The target is a winged helix-turn-helix transcriptional regulator from Actinomycetota, possibly a single domain of it.

Target sequence: MTARDHDAVFQALADPTRRTLLRALSASGPSTLAELSSGVPMSRQAVSKHLALLQDAGLVVGRGEVRGRRYELTPAPLADALGWMVDVGAGWDDRLARLKVQVEARRR

Starting binder sequence: MPITDEQMEEVVKEPMKRYKRGEISFYDAHAAVKENAKAKLPEEQADGLIAAIDFGNDYVKRAEEAENQ

Co-folded model of the target and the binder:
């Protein structure tokens, strides 16, 4: 695996607005578009576009019907990127292995 | 602008090698990686990498706490 294999994650997180949305999801758990939009000086349409970019990177999943859809942080791409960094340095770390098991148990 | 393999190696290899040898903690290794990123990568790539580390470590920390409870 290479740095390119994780590029979508790094590019998605380069934007401060997307980091703010992920921080909100990390702190509050699954949240609606309305709830996420209330925390930023942006329209719901603009927030929705950022969530789509986060979904494309695998960092967020939307669940439920459109009107009640809740977005939640999905950690698998983060775990993969952290695991890859440890591999560059000389192998898997037990903490990262444990995280991957939890993600796989959730079918992510 | 993707981070190249050469850039990533320059940023992560030595801190993670020290971690693997037991010389520094997992979190200290990631702190060193974040400092290397700031010094060696363009700001946008550094911000993305640092954020990935921060969000990833937060999730690992929460998973560890859940297991111990």
């Amino acid at each position: 695996m290479t740095a390119r294999d994780h590029d979508a994650v790094f590019q998605a997180l380069a934007d401060p607005t997307r980091r703010t949305l992920l921080r909100a999801l990390s702190a509050s758990g699954p949240s609606t578009l309305a709830e996420l939009s209330s925390g930023v000086p942006m329209s719901r349409q603009a927030v929705s576009k950022h969530l789509a970019l986060l979904q494309d990177a695998g960092l967020v999943v939307g669940r439920g019907e459109v009107r009640g859809r809740r977005y939640e942080l999905t950690p698998a791409p983060l775990a993969d990127a952290l695991g890859w960094m440890v591999d560059v340095g000389a192998g898997w770390d037990d903490r990262l292995a444990r995280l991957k098991v939890q993600v796989e148990a959730r079918r992510r | 602008m993707p981070i190249t393999d050469e850039q990533m190696e320059e940023v992560v290899k030595e801190p993670m090698k020290r971690y693997k040898r037991g010389e520094i903690s997992f979190y200290d290794a990631h702190a060193a990686v974040k400092e290397n990123a700031k010094a060696k990568l363009p700001e946008e790539q550094a911000d993305g990498l640092i954020a990935a580390i921060d969000f990833g470590n937060d999730y690992v920390k929460r998973a560890e706490e859940a297991e111990n409870q």

Each effect reported here rests on a computed assessment of a modelled interface, so neither structures nor outcomes are measured.

## Step 1: G48W

G48W is predicted to be severely damaging. G48, in the binder's third helix, only grazes target F10, L13 and A14, and with tryptophan there the binder has no reliable placement. Glycine probably lets the helix lie close to the target, leaving no room for a large ring. The starting sequence remains the working design.

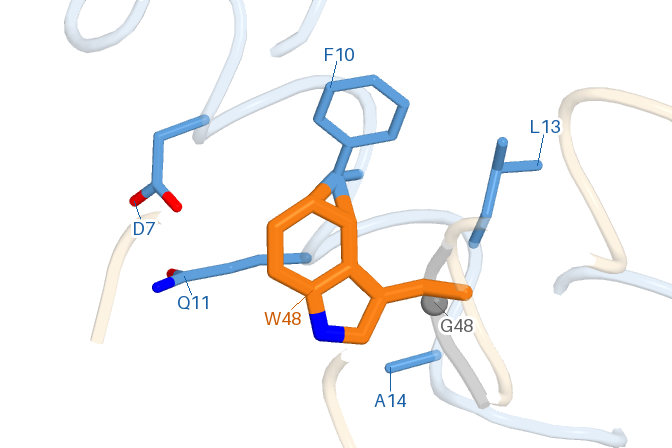
G48W with target D7, F10, Q11, L13 and A14, showing the old side chain in gray, the new one in orange and target residues in blue. The close-ups each come from a single predicted structure, whose polar contacts are dashed; some don't hold up in repeat predictions, and the text doesn't count them.

## Step 2: K20F+E44K+N57V

With K20F+E44K+N57V, predicted affinity rises sharply. The contacts do little to explain this: binder position 20 (helix 1) still rests on target A90, position 44 (helix 3) on A14, and position 57 (helix 3) still only brushes L82. Phenylalanine and valine may suit their nonpolar neighbors better, but no single mutation can be credited. All three enter the working design.

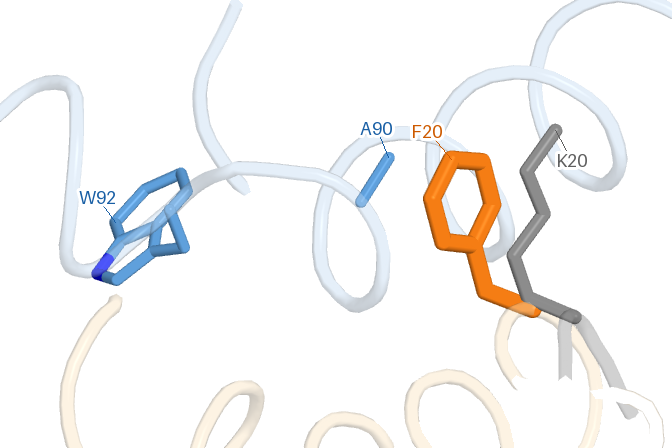
K20F with target A90 and W92.

## Step 3: D5E+M16F+F20M

D5E+M16F+F20M, all in helix 1, underperforms badly in silico. Binder E5 keeps the aspartate's contact with target T2 and its hydrogen bond to the A3 backbone. Where M16 lies against target M85 and V86, F16 retains only V86, and position 20 moves from A90 to V88 as the binder shifts. A rigid ring may fit poorly in place of the flexible M16, though the causes cannot be separated. The set is dropped.

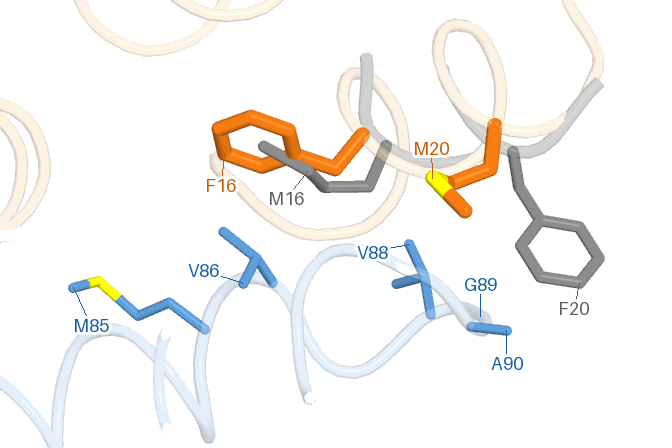
F20M and M16F with target M85, V86, V88, G89 and A90, the old binder overlaid on the new pose.

## Step 4: F26V

The F26V variant is expected to be a much weaker binder. In the working design, F26 (helix 2) has no persistent target contact, and valine only skims target W92 and D93. Yet the binder moves: its D5 loses target T2 and A3, and its M8 loses F10. The ring may matter indirectly, by supporting the binder's own shape. F26 stays.

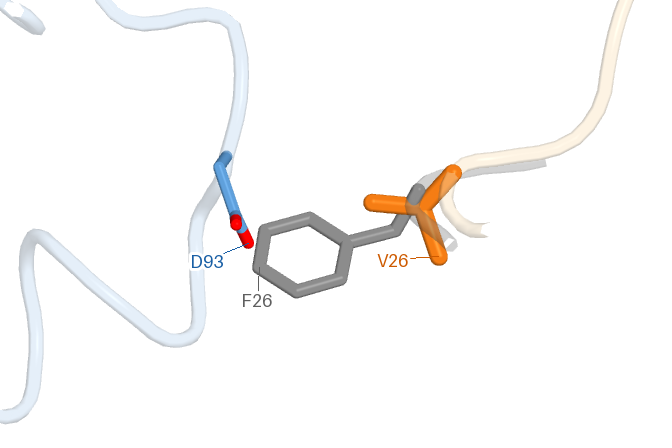
F26V with target D93, the old binder overlaid on the new pose.

## Step 5: D5E+F20W+A51V

Predicted affinity falls steeply with D5E+F20W+A51V. Binder E5 hydrogen-bonds to target T2 instead of the A3 backbone. W20 extends beyond target A90 to V86 and G89, with a hydrogen bond to the V86 backbone, while V51 (helix 3) keeps the alanine's partners, L13 and R19. Binder F55, however, loses those same two residues, perhaps crowded off by the branched valine one turn away. None of the three is kept.

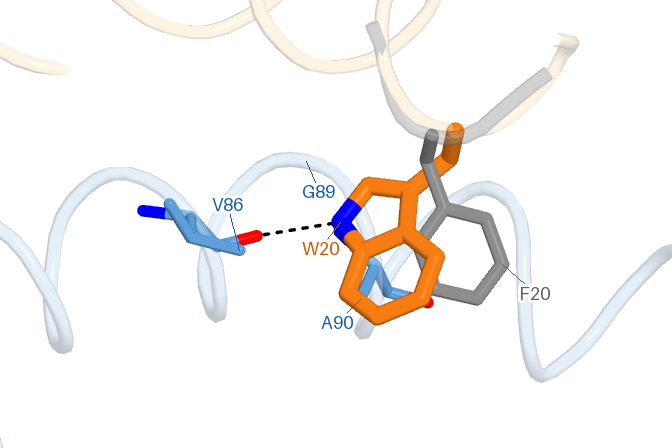
F20W with target V86, G89 and A90.

## Step 6: K13R+F20M+R62T

K13R+F20M+R62T is predicted to be tolerated, with no clear gain. In helix 1, R13 settles against target W92, whereas lysine only skirts V88 and G89, and M20 touches V86 as well as A90. In helix 3, threonine gives up the hydrogen bonds from R62 to target S26. Either those bonds contribute little or the new contacts offset their loss. The working design is unchanged.

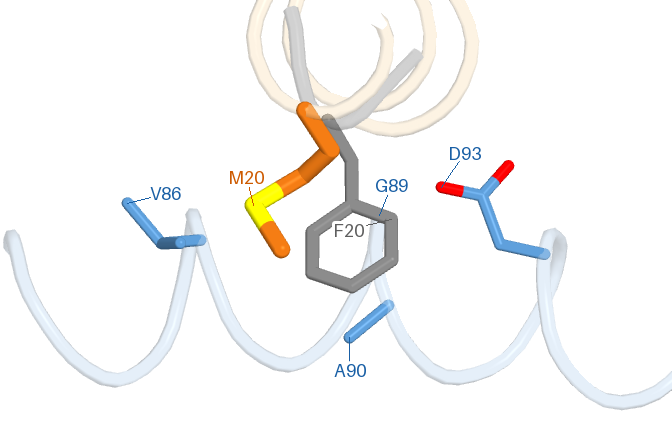
F20M with target V86, G89, A90 and D93.

## Step 7: I3L+K44R+F55L

I3L+K44R+F55L fares far worse in silico than the working design. L3, in the binder's opening loop, gains a backbone hydrogen bond to target D7. R44 stays on target A14 but brings its positive charge near target R18. Binder F55 spans target L13, R19, L22, R23 and L78, and leucine loses both arginines, whose long side chains can pack against a flat ring. Lost packing and charge repulsion are both plausible causes, and the set is discarded.

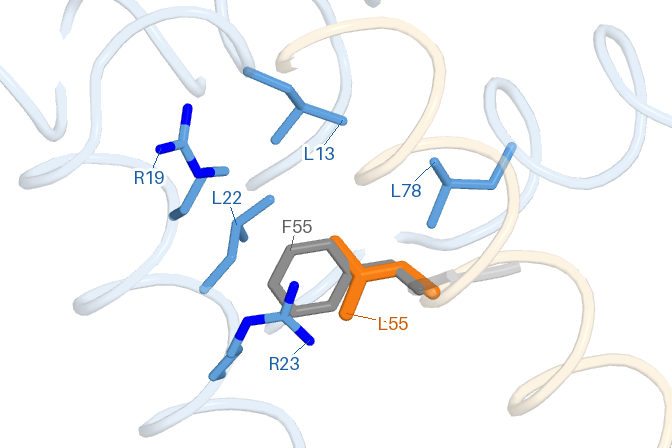
F55L with target L13, R19, L22, R23 and L78.

## Step 8: E9N

E9N leaves predicted affinity essentially level. Binder E9, in helix 1, has no lasting target contact, and asparagine comes only marginally within reach of target V88. The position seems peripheral, and its negative charge dispensable. E9 is retained.

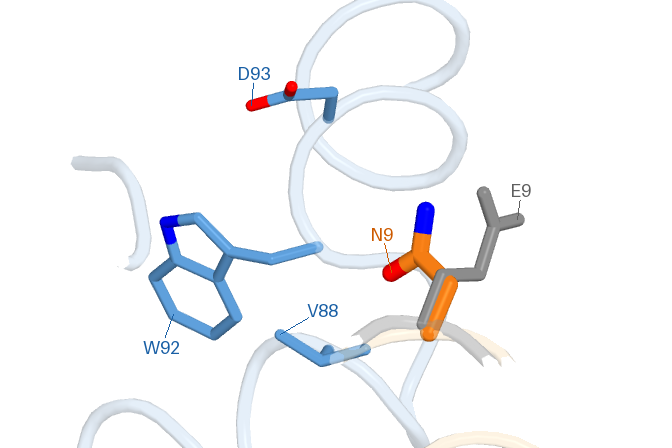
E9N with target V88, W92 and D93.

## Step 9: G48N

G48N is expected to make a far weaker binder. The glycine's light contact with target F10, L13 and A14 gives way to a complex that cannot be modelled with confidence. Asparagine is much smaller than tryptophan, so the shared result suggests that even a modest side chain is too much here. G48 stays.

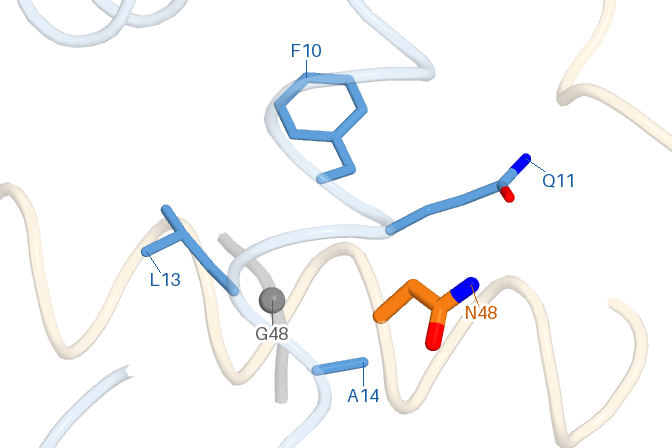
G48N with target F10, Q11, L13 and A14.

## Step 10: K17F

For K17F, the predicted damage is large. Binder K17, in helix 1, hardly reaches target G89, while phenylalanine lies against W92. That apparently favorable aromatic contact does not explain the outcome. Lysine may simply suit this probably exposed position better, and it is kept.

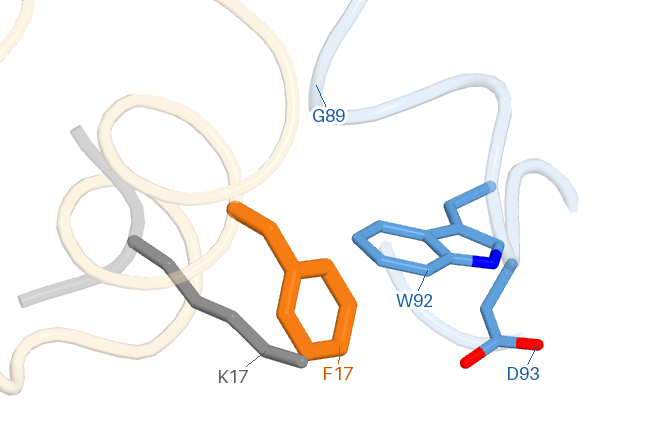
K17F with target G89, W92 and D93.

## Step 11: K44M

K44M performs on a par with the working design in silico. Methionine touches target A14 more lightly than lysine does, and binder K13 picks up target W92. This suggests that position 44 does not need a positive charge, although it leaves open whether removing the original glutamate helps. K44 is retained.

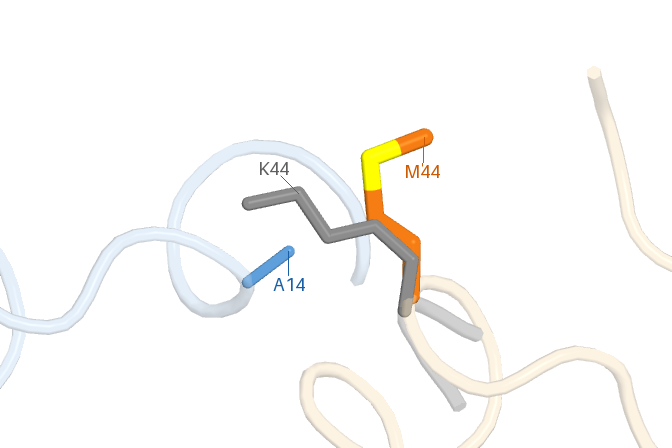
K44M with target A14.

## Step 12: G56I

A large fall in predicted affinity follows G56I. Binder G56, in helix 3, sits just within reach of target L78 and L82. Isoleucine contacts both, along with F10, L13 and M85, but the binder shifts, its P2 leaving target D7 and its D5 leaving T2 and A3. Although the chemistry matches this hydrophobic patch, the added bulk probably forces a poorer overall fit. G56 stays.

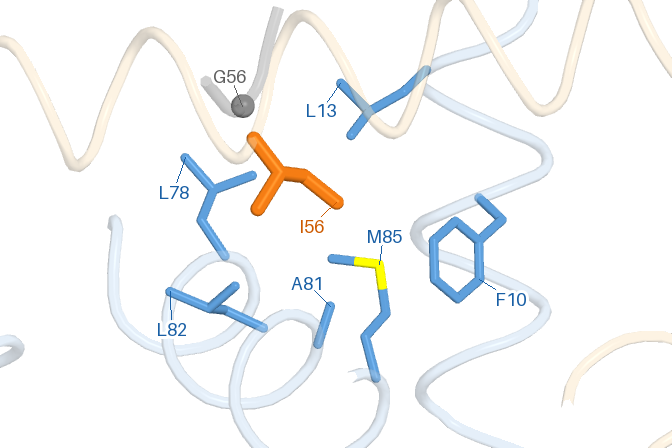
G56I with target F10, L13, L78, A81, L82 and M85, the old binder overlaid on the new pose.

## Step 13: F26Y

The model treats F26Y as tolerated, with little change either way. Phenylalanine makes no consistent target contact, and tyrosine only grazes target L82. Unlike valine, tyrosine preserves the aromatic ring, which fits a structural role for this position. The working design keeps F26.

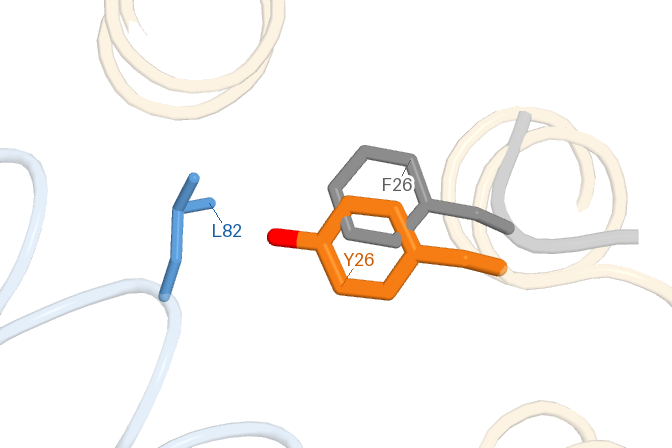
F26Y with target L82.

## Step 14: K13Q+L49M+F55I

K13Q+L49M+F55I is predicted to be highly damaging. Binder Q13 lies against target V88 and W92, closer than lysine, and M49 (helix 3) adds target M85 to the leucine's contact with F10. I55 holds target L22, R23 and L78 but loses L13 and R19, and binder P2 and D5 also shed contacts. As in step 7, a smaller side chain at 55 is a reasonable suspect, though it is not tested alone. The set is dropped.

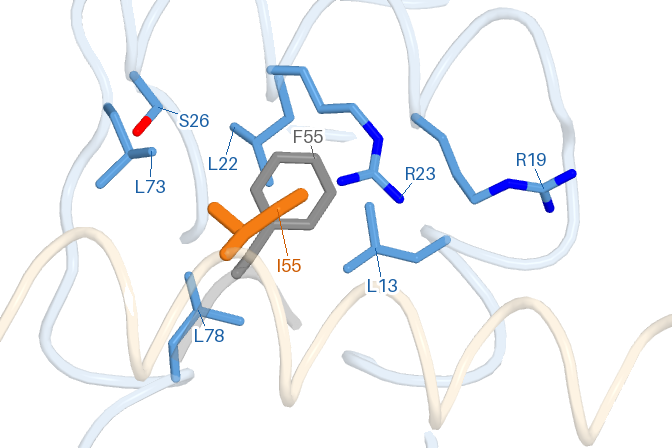
F55I with target L13, R19, L22, R23, S26, L73 and L78.

## Step 15: F26Q

F26Q underperforms by a wide margin in silico. Neither side chain has a stable target contact, but the binder shifts much as it does with valine: its D5 releases target T2 and A3, and its M8 leaves F10, gaining M85 and V88. With tyrosine tolerated, the likeliest reading is that an aromatic ring here holds the binder in shape. F26 remains.

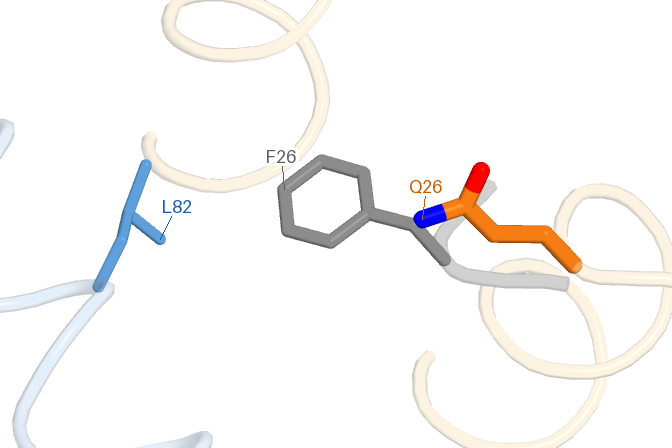
F26Q with target L82.

## Step 16: M16Y+D47W+G48I

M16Y+D47W+G48I lowers predicted affinity drastically. Beforehand, binder M16 rests on target M85 and V86, D47 (helix 3) skims L13, A14 and R19, and G48 skims F10, L13 and A14. Afterward, no dependable binding position emerges. Given steps 1 and 9, replacing G48 could account for this, so little is learned about the other two mutations. None is carried forward.

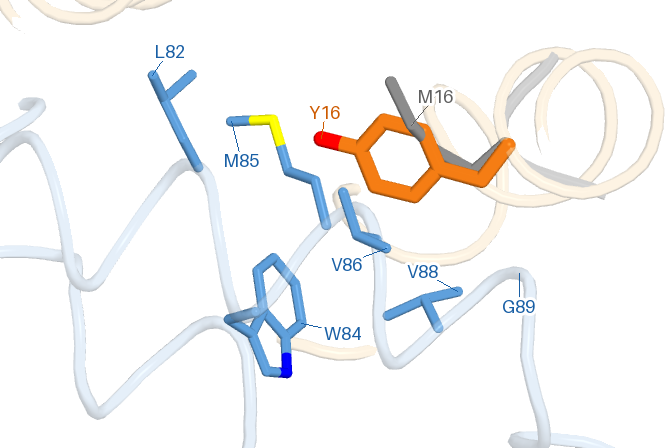
M16Y with target L82, W84, M85, V86, V88 and G89, the variant overlaid on the earlier design's pose.

## Step 17: H30F

H30F is predicted to be advantageous. Binder H30, in helix 2, contacts only target L82, whereas phenylalanine covers L82, M85 and V86, and binder F20 also gains target G89. A nonpolar ring of similar size probably suits this hydrophobic stretch of helix better than the polar histidine. H30F joins the working design.

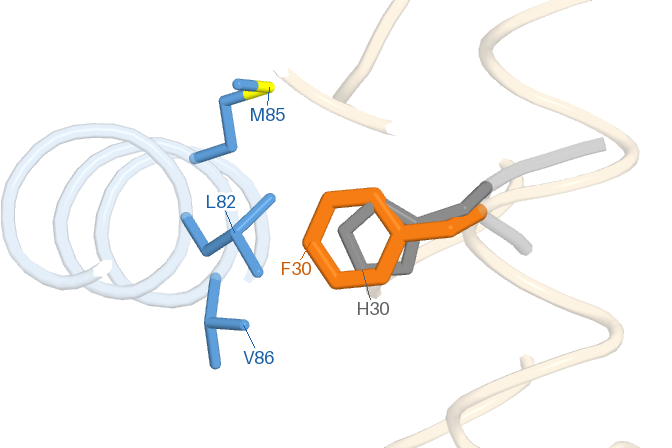
H30F with target L82, M85 and V86.

## Step 18: F55W

With F55W, the design is expected to bind much more weakly. Tryptophan keeps target L22, R23 and L78 and reaches S26 and L73, but gives up L13 and R19, and binder A51 loses R19 too. The larger ring seems unable to sit where phenylalanine does. All three replacements tried at 55 lose target R19, which points to a closely fitted site. F55 stays.

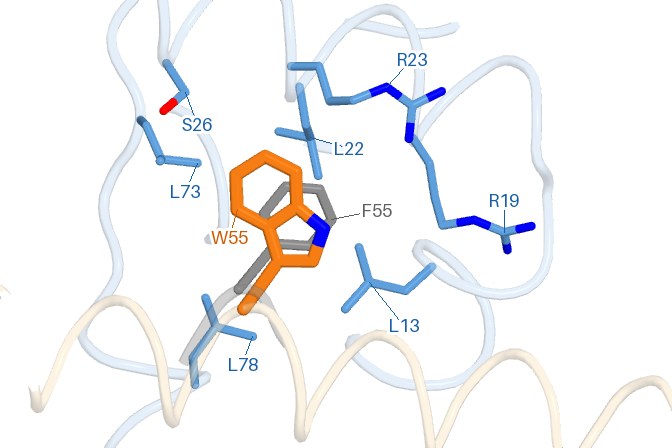
F55W with target L13, R19, L22, R23, S26, L73 and L78.

## Final design and what the target favors

The best design overall carries K20F+H30F+E44K+N57V. It far outperforms the start in silico, and its interface is modelled with confidence.

Final sequence: MPITDEQMEEVVKEPMKRYFRGEISFYDAFAAVKENAKAKLPEKQADGLIAAIDFGVDYVKRAEEAENQ

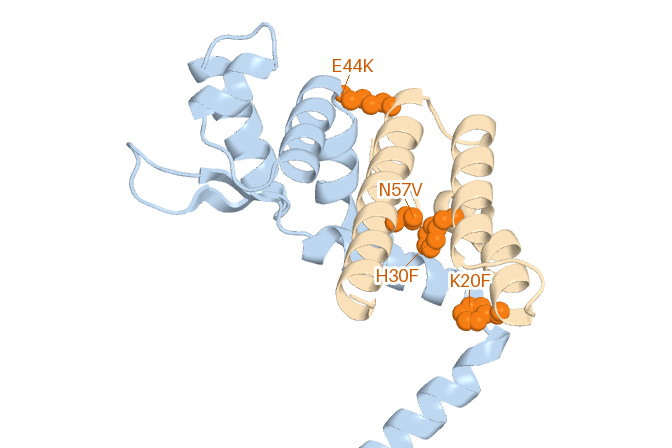
The final complex, with the target in pale blue, the binder in pale orange and side chains that differ from the start as orange spheres.

The predictions favor a largely nonpolar interface with a close fit along binder helix 3. They favor phenylalanine at binder position 55, among target L13, R19, L22, R23 and L78, and glycine at 48 and 56, where the helix appears to need clearance. Nearby, binder A51 meets target L13 and R19, while L49, A52 and I53 cover F10 and M85.

Along the target helix from L82 to A90, the modelled interface uses hydrophobic side chains at binder positions 8, 12, 16, 20 and 30. Phenylalanine at 30 is the only gain traced to a single mutation, since F20, K44 and V57 arrive together. An aromatic ring is also favored at binder 26, apparently for support. At the edges, binder D5 hydrogen-bonds to the target A3 backbone, and D58 and R62 to target S26, though none of these bonds is shown to be essential. Binder positions 9 and 44 each accept the uncharged replacement tried.

The predictions argue against adding side chains at binder 48 or 56, enlarging and probably shrinking F55, removing the ring at 26, or putting phenylalanine at 17. Extra local contacts are a poor guide when they cost the binder its fit elsewhere.